Biochemist: The starting design is a nanobody against an acyl-CoA thioesterase from Pseudomonadaceae, with each chain numbered sequentially.

Target: MSLPEGFVGSAFSQHLGISLVRAEGGQVHLRMPVRAELRNLSGKLHGGALMALADTAMGLACFERFGADEPCVTVEAKLNFIRAVDDGEVDCHASILHSGRRTLVLEAEIRQGDKLILKTLATFARL

Nanobody: EVQLLESGGGLVQPGGSLRLSCAASGFFSKADFLSWVRQAPGKGPEWVSGISQSGKVIYYADSVKGRFTISRDNSKNTLYLQMNSLRAEDTAVYYCAKIRSYGGVGGTIEYRGQGTLVTVSS

A model of the two together, with the target as the first chain:
């Protein structure tokens, strides 16, 4: 049975190839393959795709904890790009560091095996 | 374990109305939605509508928008589907279900009862 797009999947996340590995207890693990259309001019996985993966994982961490009745949105994210990605797939892990009255602090990191690809610290706001 | 029991189905003429009820019990997380799903004879199941725990967030399938209204009464642990302007193609067994959404990255459906039959016929 198919569920509506806004309920279970967005066209953007499908285009990126983002898949759920596990989401529970405020911890989120997503995976993304290196698709041809996601490569930059040097043939490496585009930094923008990495940013999108991290933001999606952090947003899902909020959704897992607070549900659709308490939406949260990204206010800002600082991202450090550590290593380029040639091929294969990457794993993103996100979690809530602090849950305040109106704002939240989130972190995420992207790895390929043991190699750190990206680390981010972000602020989300409750709507 | 969640239990869901549907009622209120029956035979109606095209253009008529019915109100379905679903008695719910058990534990629901904040990421869970209560939903109506229908299955017409010889067809696969079709998701109809879903509602969040507080009732603030509501979704409808395009085929029923403007005609069906989902609601819930948390004091009675009851989910409702008000069906207006019924058409022959709305004929189906209607189930209520728990759906866990993963915020645009996936979802699962679980726990449905025996269903309630709605027949729309002249």

How does it sit?

Structural biologist: All structures and binding outcomes here are computed predictions, not experimental measurements. CDR3 runs along the target's Val8 to Ser13 and rests against Leu20, Leu60 and Phe63. CDR1 and CDR2 meet the stretch from Phe63 to Glu70, while the framework covers the target's N-terminus.

Biochemist: With that as parent, what does A31L+S54Y+K56N do?

Structural biologist: The nanobody's Ala31 touches target Phe63, and Ser54 hydrogen-bonds to target Asp69, which Lys56 grazes. The mutant ranks far worse, with no reliable binding mode. The larger side chains may crowd these contacts, but no single mutation can be blamed.

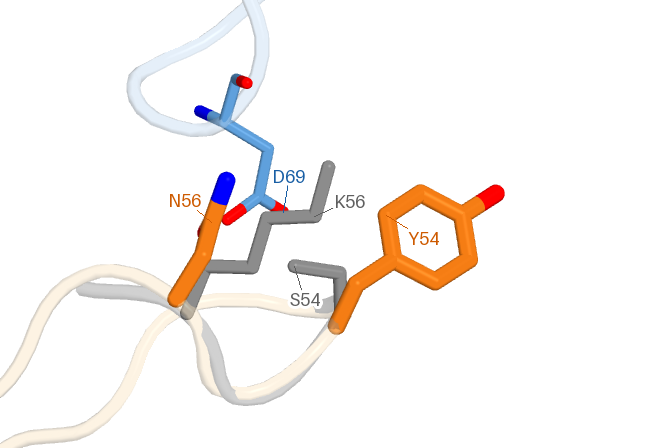
S54Y+K56N overlaid on the parent's pose near Asp69, with old side chains gray, new ones orange and target residues blue. The close-ups each come from a single predicted structure, whose polar contacts are dashed; a bond that most other predictions lack is treated as absent in the text.

Biochemist: And S52T+Y102T?

Structural biologist: Ser52 hydrogen-bonds to target Asp69, and Tyr102 lies against target Leu20, Ala23 and Leu60. Predicted binding is reduced, and the placement becomes uncertain. Threonine probably cannot cover that hydrophobic patch as a ring does.

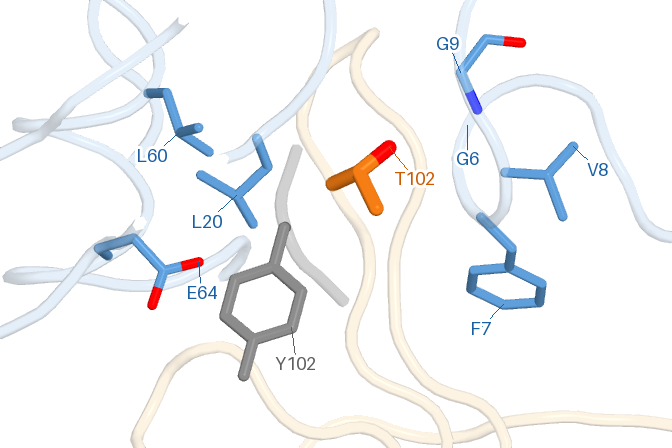
Y102T with target Phe7, Leu20, Leu60 and Glu64.

Biochemist: What about G104W+G107V, in CDR3?

Structural biologist: The backbone of Gly104 bonds to target Ser10 and Ser13, while Gly107 brushes target Val8. The calculation strongly disfavors this pair and settles on no pose. A loop lying so close may lack room for the added bulk.

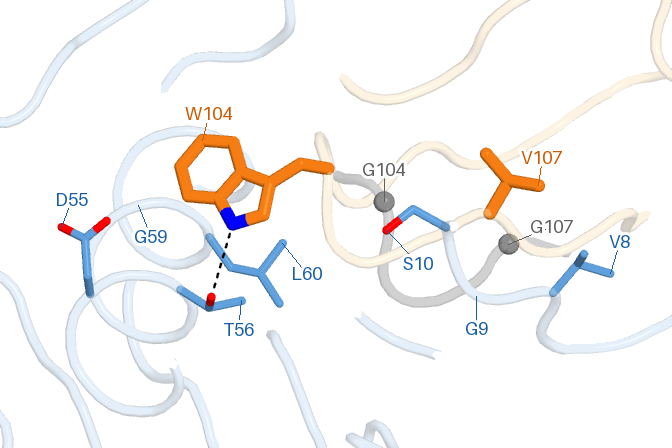
G104W+G107V with target Val8, Ser10, Thr56 and Leu60.

Biochemist: How does V57R+G106I fare?

Structural biologist: Val57 contacts target Ala68, and Gly106 pairs backbone to backbone with target Val8. The mutant ranks far worse, without a trustworthy pose. Branched isoleucine could distort that pairing, though the arginine may also contribute.

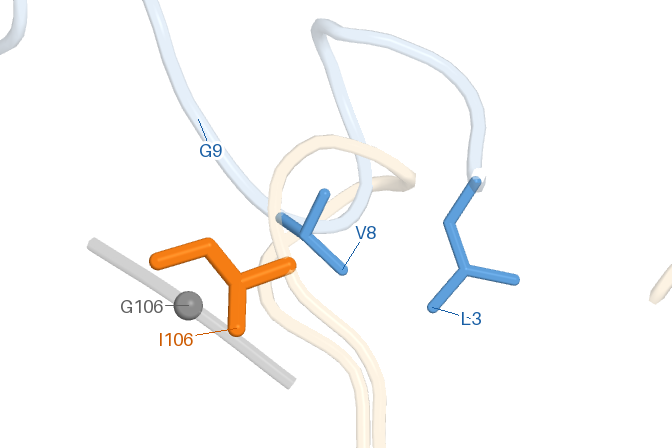
G106I overlaid on the parent's pose beside target Leu3, Val8 and Gly9.

Biochemist: What happens with S52T+S54K?

Structural biologist: Both CDR2 serines hydrogen-bond to target Asp69. This mutant ranks better and becomes the parent. Thr52 keeps its bond and adds packing, while Lys54 retains the backbone bond and forms a salt bridge with target Glu70. The nanobody's Lys56 now engages Asp69 too, although its Phe33 leaves target Ala68. Positive charge and a closer fit plausibly suit this acidic loop. Since Thr52 is tolerated here, Y102T looks the likelier cause of the earlier loss.

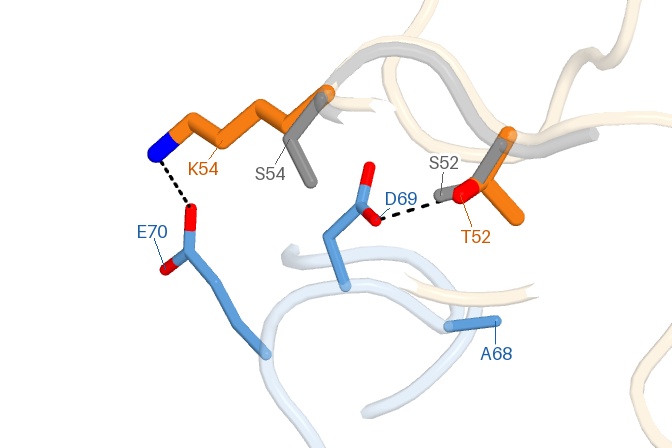
S52T+S54K with target Ala68, Asp69 and Glu70.

Biochemist: On that parent, what of K56D+R100E?

Structural biologist: Lys56 sits against target Asp69, bonding through its backbone, and Arg100 forms a salt bridge with target Glu64. Predicted binding falls sharply, and no dependable pose remains. Both mutations would put an acid beside an acid, so repulsion is the likely cause.

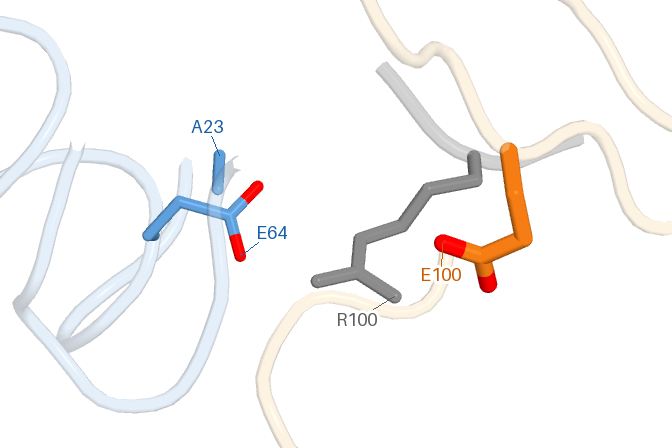
R100E overlaid on the parent's pose near target Ala23 and Glu64.

Biochemist: And F33R+Y102H?

Structural biologist: Phe33 rests on target Phe7, and Tyr102 on target Leu20 and Ala23. The mutant is heavily disfavored by the calculation, which cannot place it with confidence. More polar side chains presumably match these nonpolar surfaces poorly.

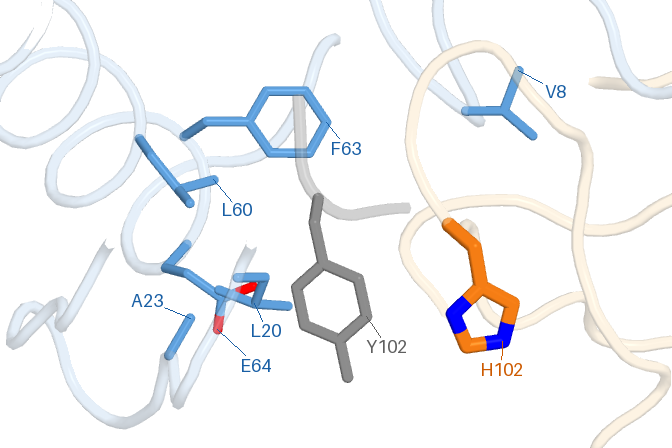
Y102H overlaid on the parent's pose among target Leu20, Ala23, Leu60 and Phe63.

Biochemist: Where does K30Y+T52N+G104K rank?

Structural biologist: Lys30 touches target Phe66 and pairs with Glu70, Thr52 bonds to target Asp69, and Gly104's backbone bonds to target Gly6, Ser10 and Ser13. The mutant ranks far below the parent, with its pose unresolved. Losing a salt bridge or crowding CDR3 could each matter, but all three loops change together.

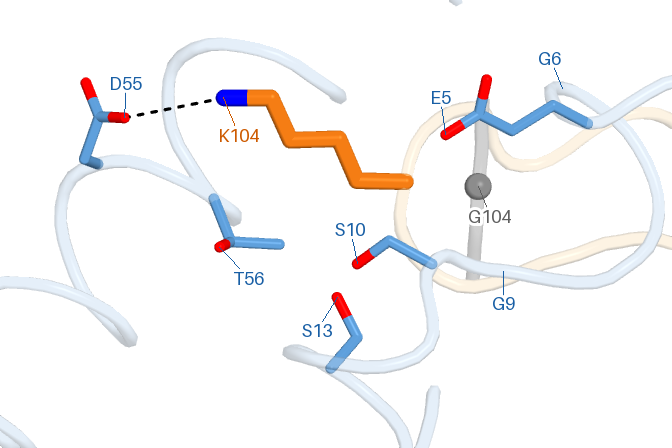
G104K with target Gly6, Ser10, Ser13 and Asp55.

Biochemist: What comes of F33N+G103I+G106I?

Structural biologist: Phe33 meets target Phe7, Gly103 skims target Leu60 and Phe63, and Gly106 bonds to the backbone of target Val8. Predicted binding is greatly reduced, with no convincing arrangement. Both mutants carrying G106I fare badly, which hints that this position needs to stay small, though neither isolates it.

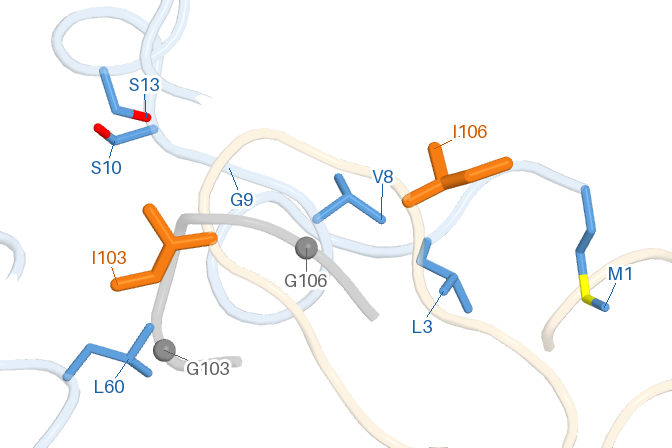
G103I+G106I overlaid on the parent's pose near target Val8, Ser10, Ser13 and Leu60.

Biochemist: How about F33S+G55E+R100Y?

Structural biologist: Phe33 again lies on target Phe7, Gly55 is at the edge of target Asp69, and Arg100 pairs with target Glu64. This ranks far worse and yields no clear pose. Removing a ring and a salt bridge while adding an acid near Asp69 may all count against it.

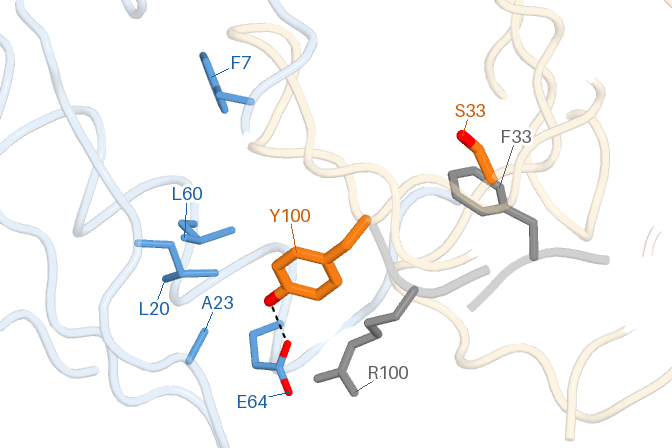
F33S+R100Y with target Phe7, Leu20, Leu60 and Glu64.

Biochemist: And T52H+S101Q?

Structural biologist: Thr52 bonds to target Asp69, and Ser101 touches target Phe63. The calculation strongly disfavors the mutant, leaving its contacts uncertain. Histidine may be too large beside Asp69, and glutamine's polar tip may suit the phenyl ring poorly.

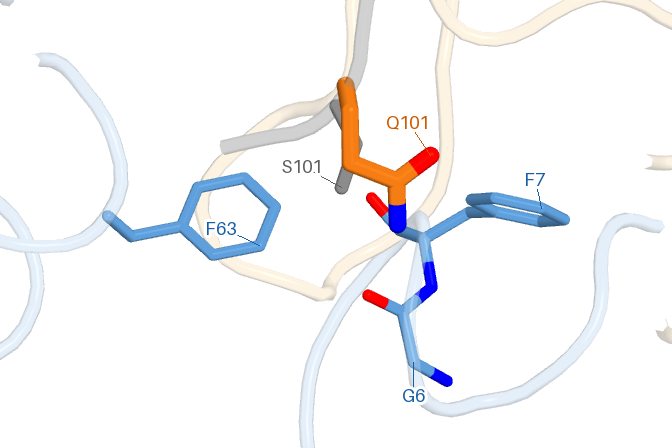
S101Q overlaid on the parent's pose near target Gly6, Phe7 and Phe63.

Biochemist: What does A31K+G55K+G107A do?

Structural biologist: Ala31 contacts target Phe63, Gly55 grazes target Asp69, and Gly107 has a backbone bond to target Phe7. Predicted binding is improved, making this the parent, and the pose shifts. Lys31 keeps Phe63 and adds a salt bridge to target Glu64, Lys55 still only grazes Asp69, and Ala107 pairs with the backbone of target Val8.

The nanobody's Lys30 trades its bridge to target Glu70 for bonds to the backbones of Arg65 and Ala68. Its Phe33 and Val37 lose target Phe7 and Met1, respectively. Charge complementarity probably helps, but the credit cannot be divided among the mutations.

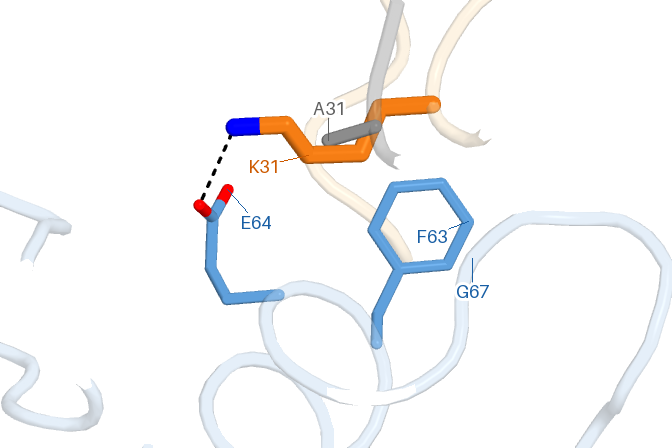
A31K with target Phe63, Glu64 and Gly67.

Biochemist: From there, what about Y102F+V105A?

Structural biologist: Tyr102 now touches target Phe7 and Leu20. Val105 nestles against target Phe7 and Leu30, its backbone bonded to Ser10 and Ser13. The mutant ranks far worse. Phe102 keeps only Leu20, and Ala105 loses those bonds, scarcely reaching target Ser13, Thr56 and Leu60. Alanine seems too small to anchor the loop, although the missing tyrosine hydroxyl could matter too.

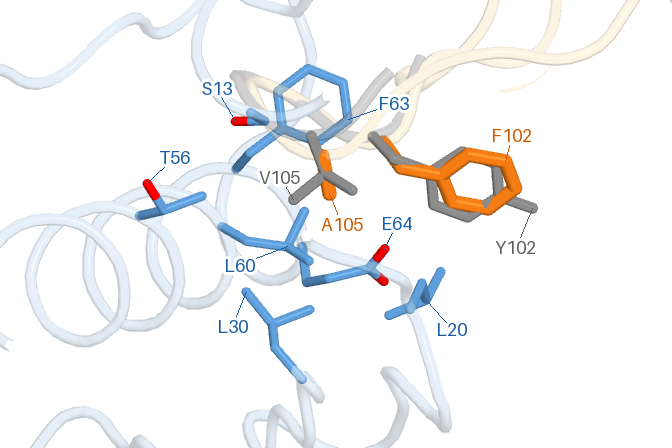
Y102F+V105A with target Ser13, Leu20, Leu30 and Leu60.

Biochemist: And G104P+I109V?

Structural biologist: Gly104's backbone bonds to target Ser10, and Ile109 leans on target Pro4. Predicted binding is reduced. In a shifted pose, Pro104 bonds through its backbone to target Ser13 and contacts Thr56, Gly59 and Leu60. Val109 has no steady partner, while the framework gains target Met1 and Leu3. The contacts alone don't explain the decline, though proline may strain the loop.

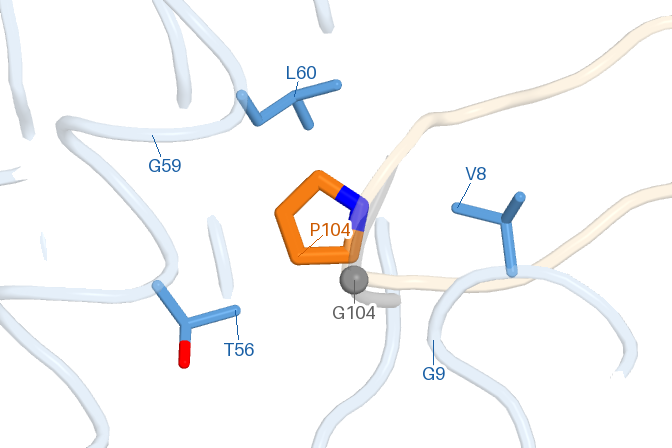
G104P with target Thr56, Gly59 and Leu60.

Biochemist: How does K54Y+S101I+V105L compare?

Structural biologist: Lys54 holds target Asp69, Ser101 touches target Phe63, and Val105 contacts target Phe7 and Leu30. This combination ranks worse. Tyr54 and Ile101 keep the same partners, while Leu105 retains Phe7 and its backbone bonds but exchanges Leu30 for target Ile18 and Leu20. CDR2 even gains contacts, so the cause is unclear. Lost positive charge or a poorer fit for leucine could be responsible.

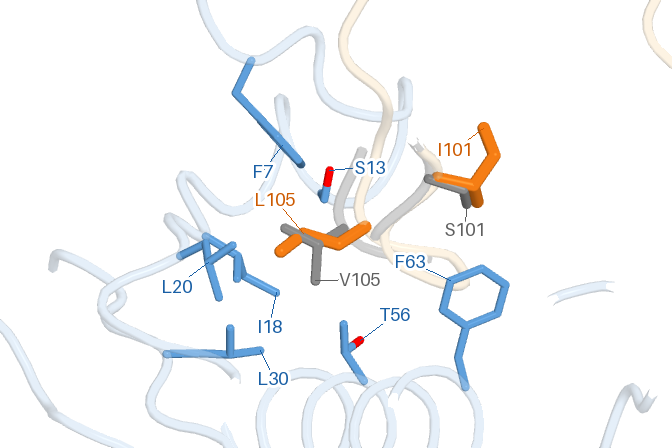
S101I+V105L with target Phe7, Ile18, Leu20, Leu30 and Phe63.

Biochemist: What about T52S+S101M?

Structural biologist: Thr52 touches target Ala68 and bonds to Asp69, and Ser101 lies against target Phe63. The calculation favors this mutant, and both mutations are kept. Ser52, as in the starting design, makes the hydrogen bond without the packing, and Met101 rests on Phe63. The nanobody's Gln53 gains a backbone bond to Asp69, and its Tyr102 regains target Ala23. Flexible, nonpolar methionine may fit the ring better, though its effect is not isolated.

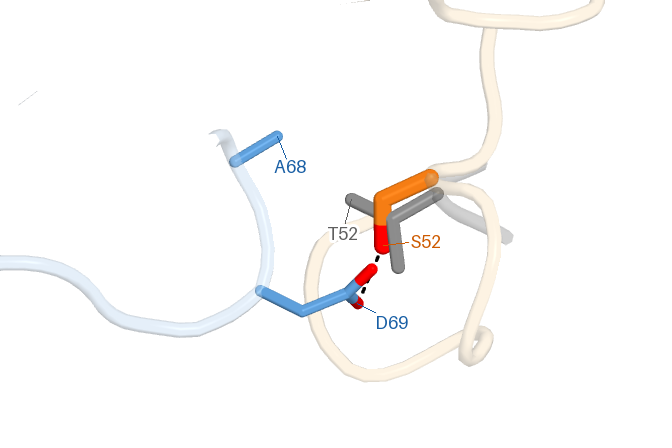
T52S with target Ala68 and Asp69.

Biochemist: Which design ranks best overall?

Structural biologist: That one, carrying A31K+S54K+G55K+S101M+G107A. It ranks far better than the start, and its interface is confidently predicted.

Its sequence is: EVQLLESGGGLVQPGGSLRLSCAASGFFSKKDFLSWVRQAPGKGPEWVSGISQKKKVIYYADSVKGRFTISRDNSKNTLYLQMNSLRAEDTAVYYCAKIRMYGGVGATIEYRGQGTLVTVSS

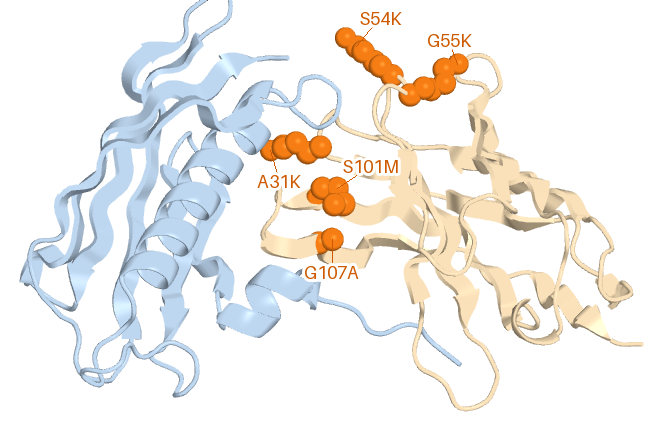
The final complex, with the target pale blue, the nanobody pale orange and side chains that differ from the start as orange spheres.

Biochemist: So what does this target want from a binder?

Structural biologist: The predictions favor positive charge facing its acidic stretch. The nanobody's Lys31 and Arg100 pair with target Glu64, and Lys30 bonds to the neighboring backbone. In CDR2, a small hydroxyl side chain at 52 and the backbones of Gln53, Lys54 and Lys56 hold target Asp69.

They also favor hydrophobic cover from the binder: Phe33 on target Ala68, Met101 on target Phe63, Tyr102 across target Phe7, Leu20 and Ala23, and Val105 against target Leu30 and Leu60. Glycines at 103, 104 and 106, with alanine at 107, appear to let the CDR3 backbone reach target Val8, Ser10 and Ser13.

They disfavor mutants that put acids near target Glu64 or Asp69, place polar residues at binder positions 33 or 102, resize Val105, or load those CDR3 glycines with bulky or rigid side chains. Because the mutations come in combinations, each of these preferences remains an inference.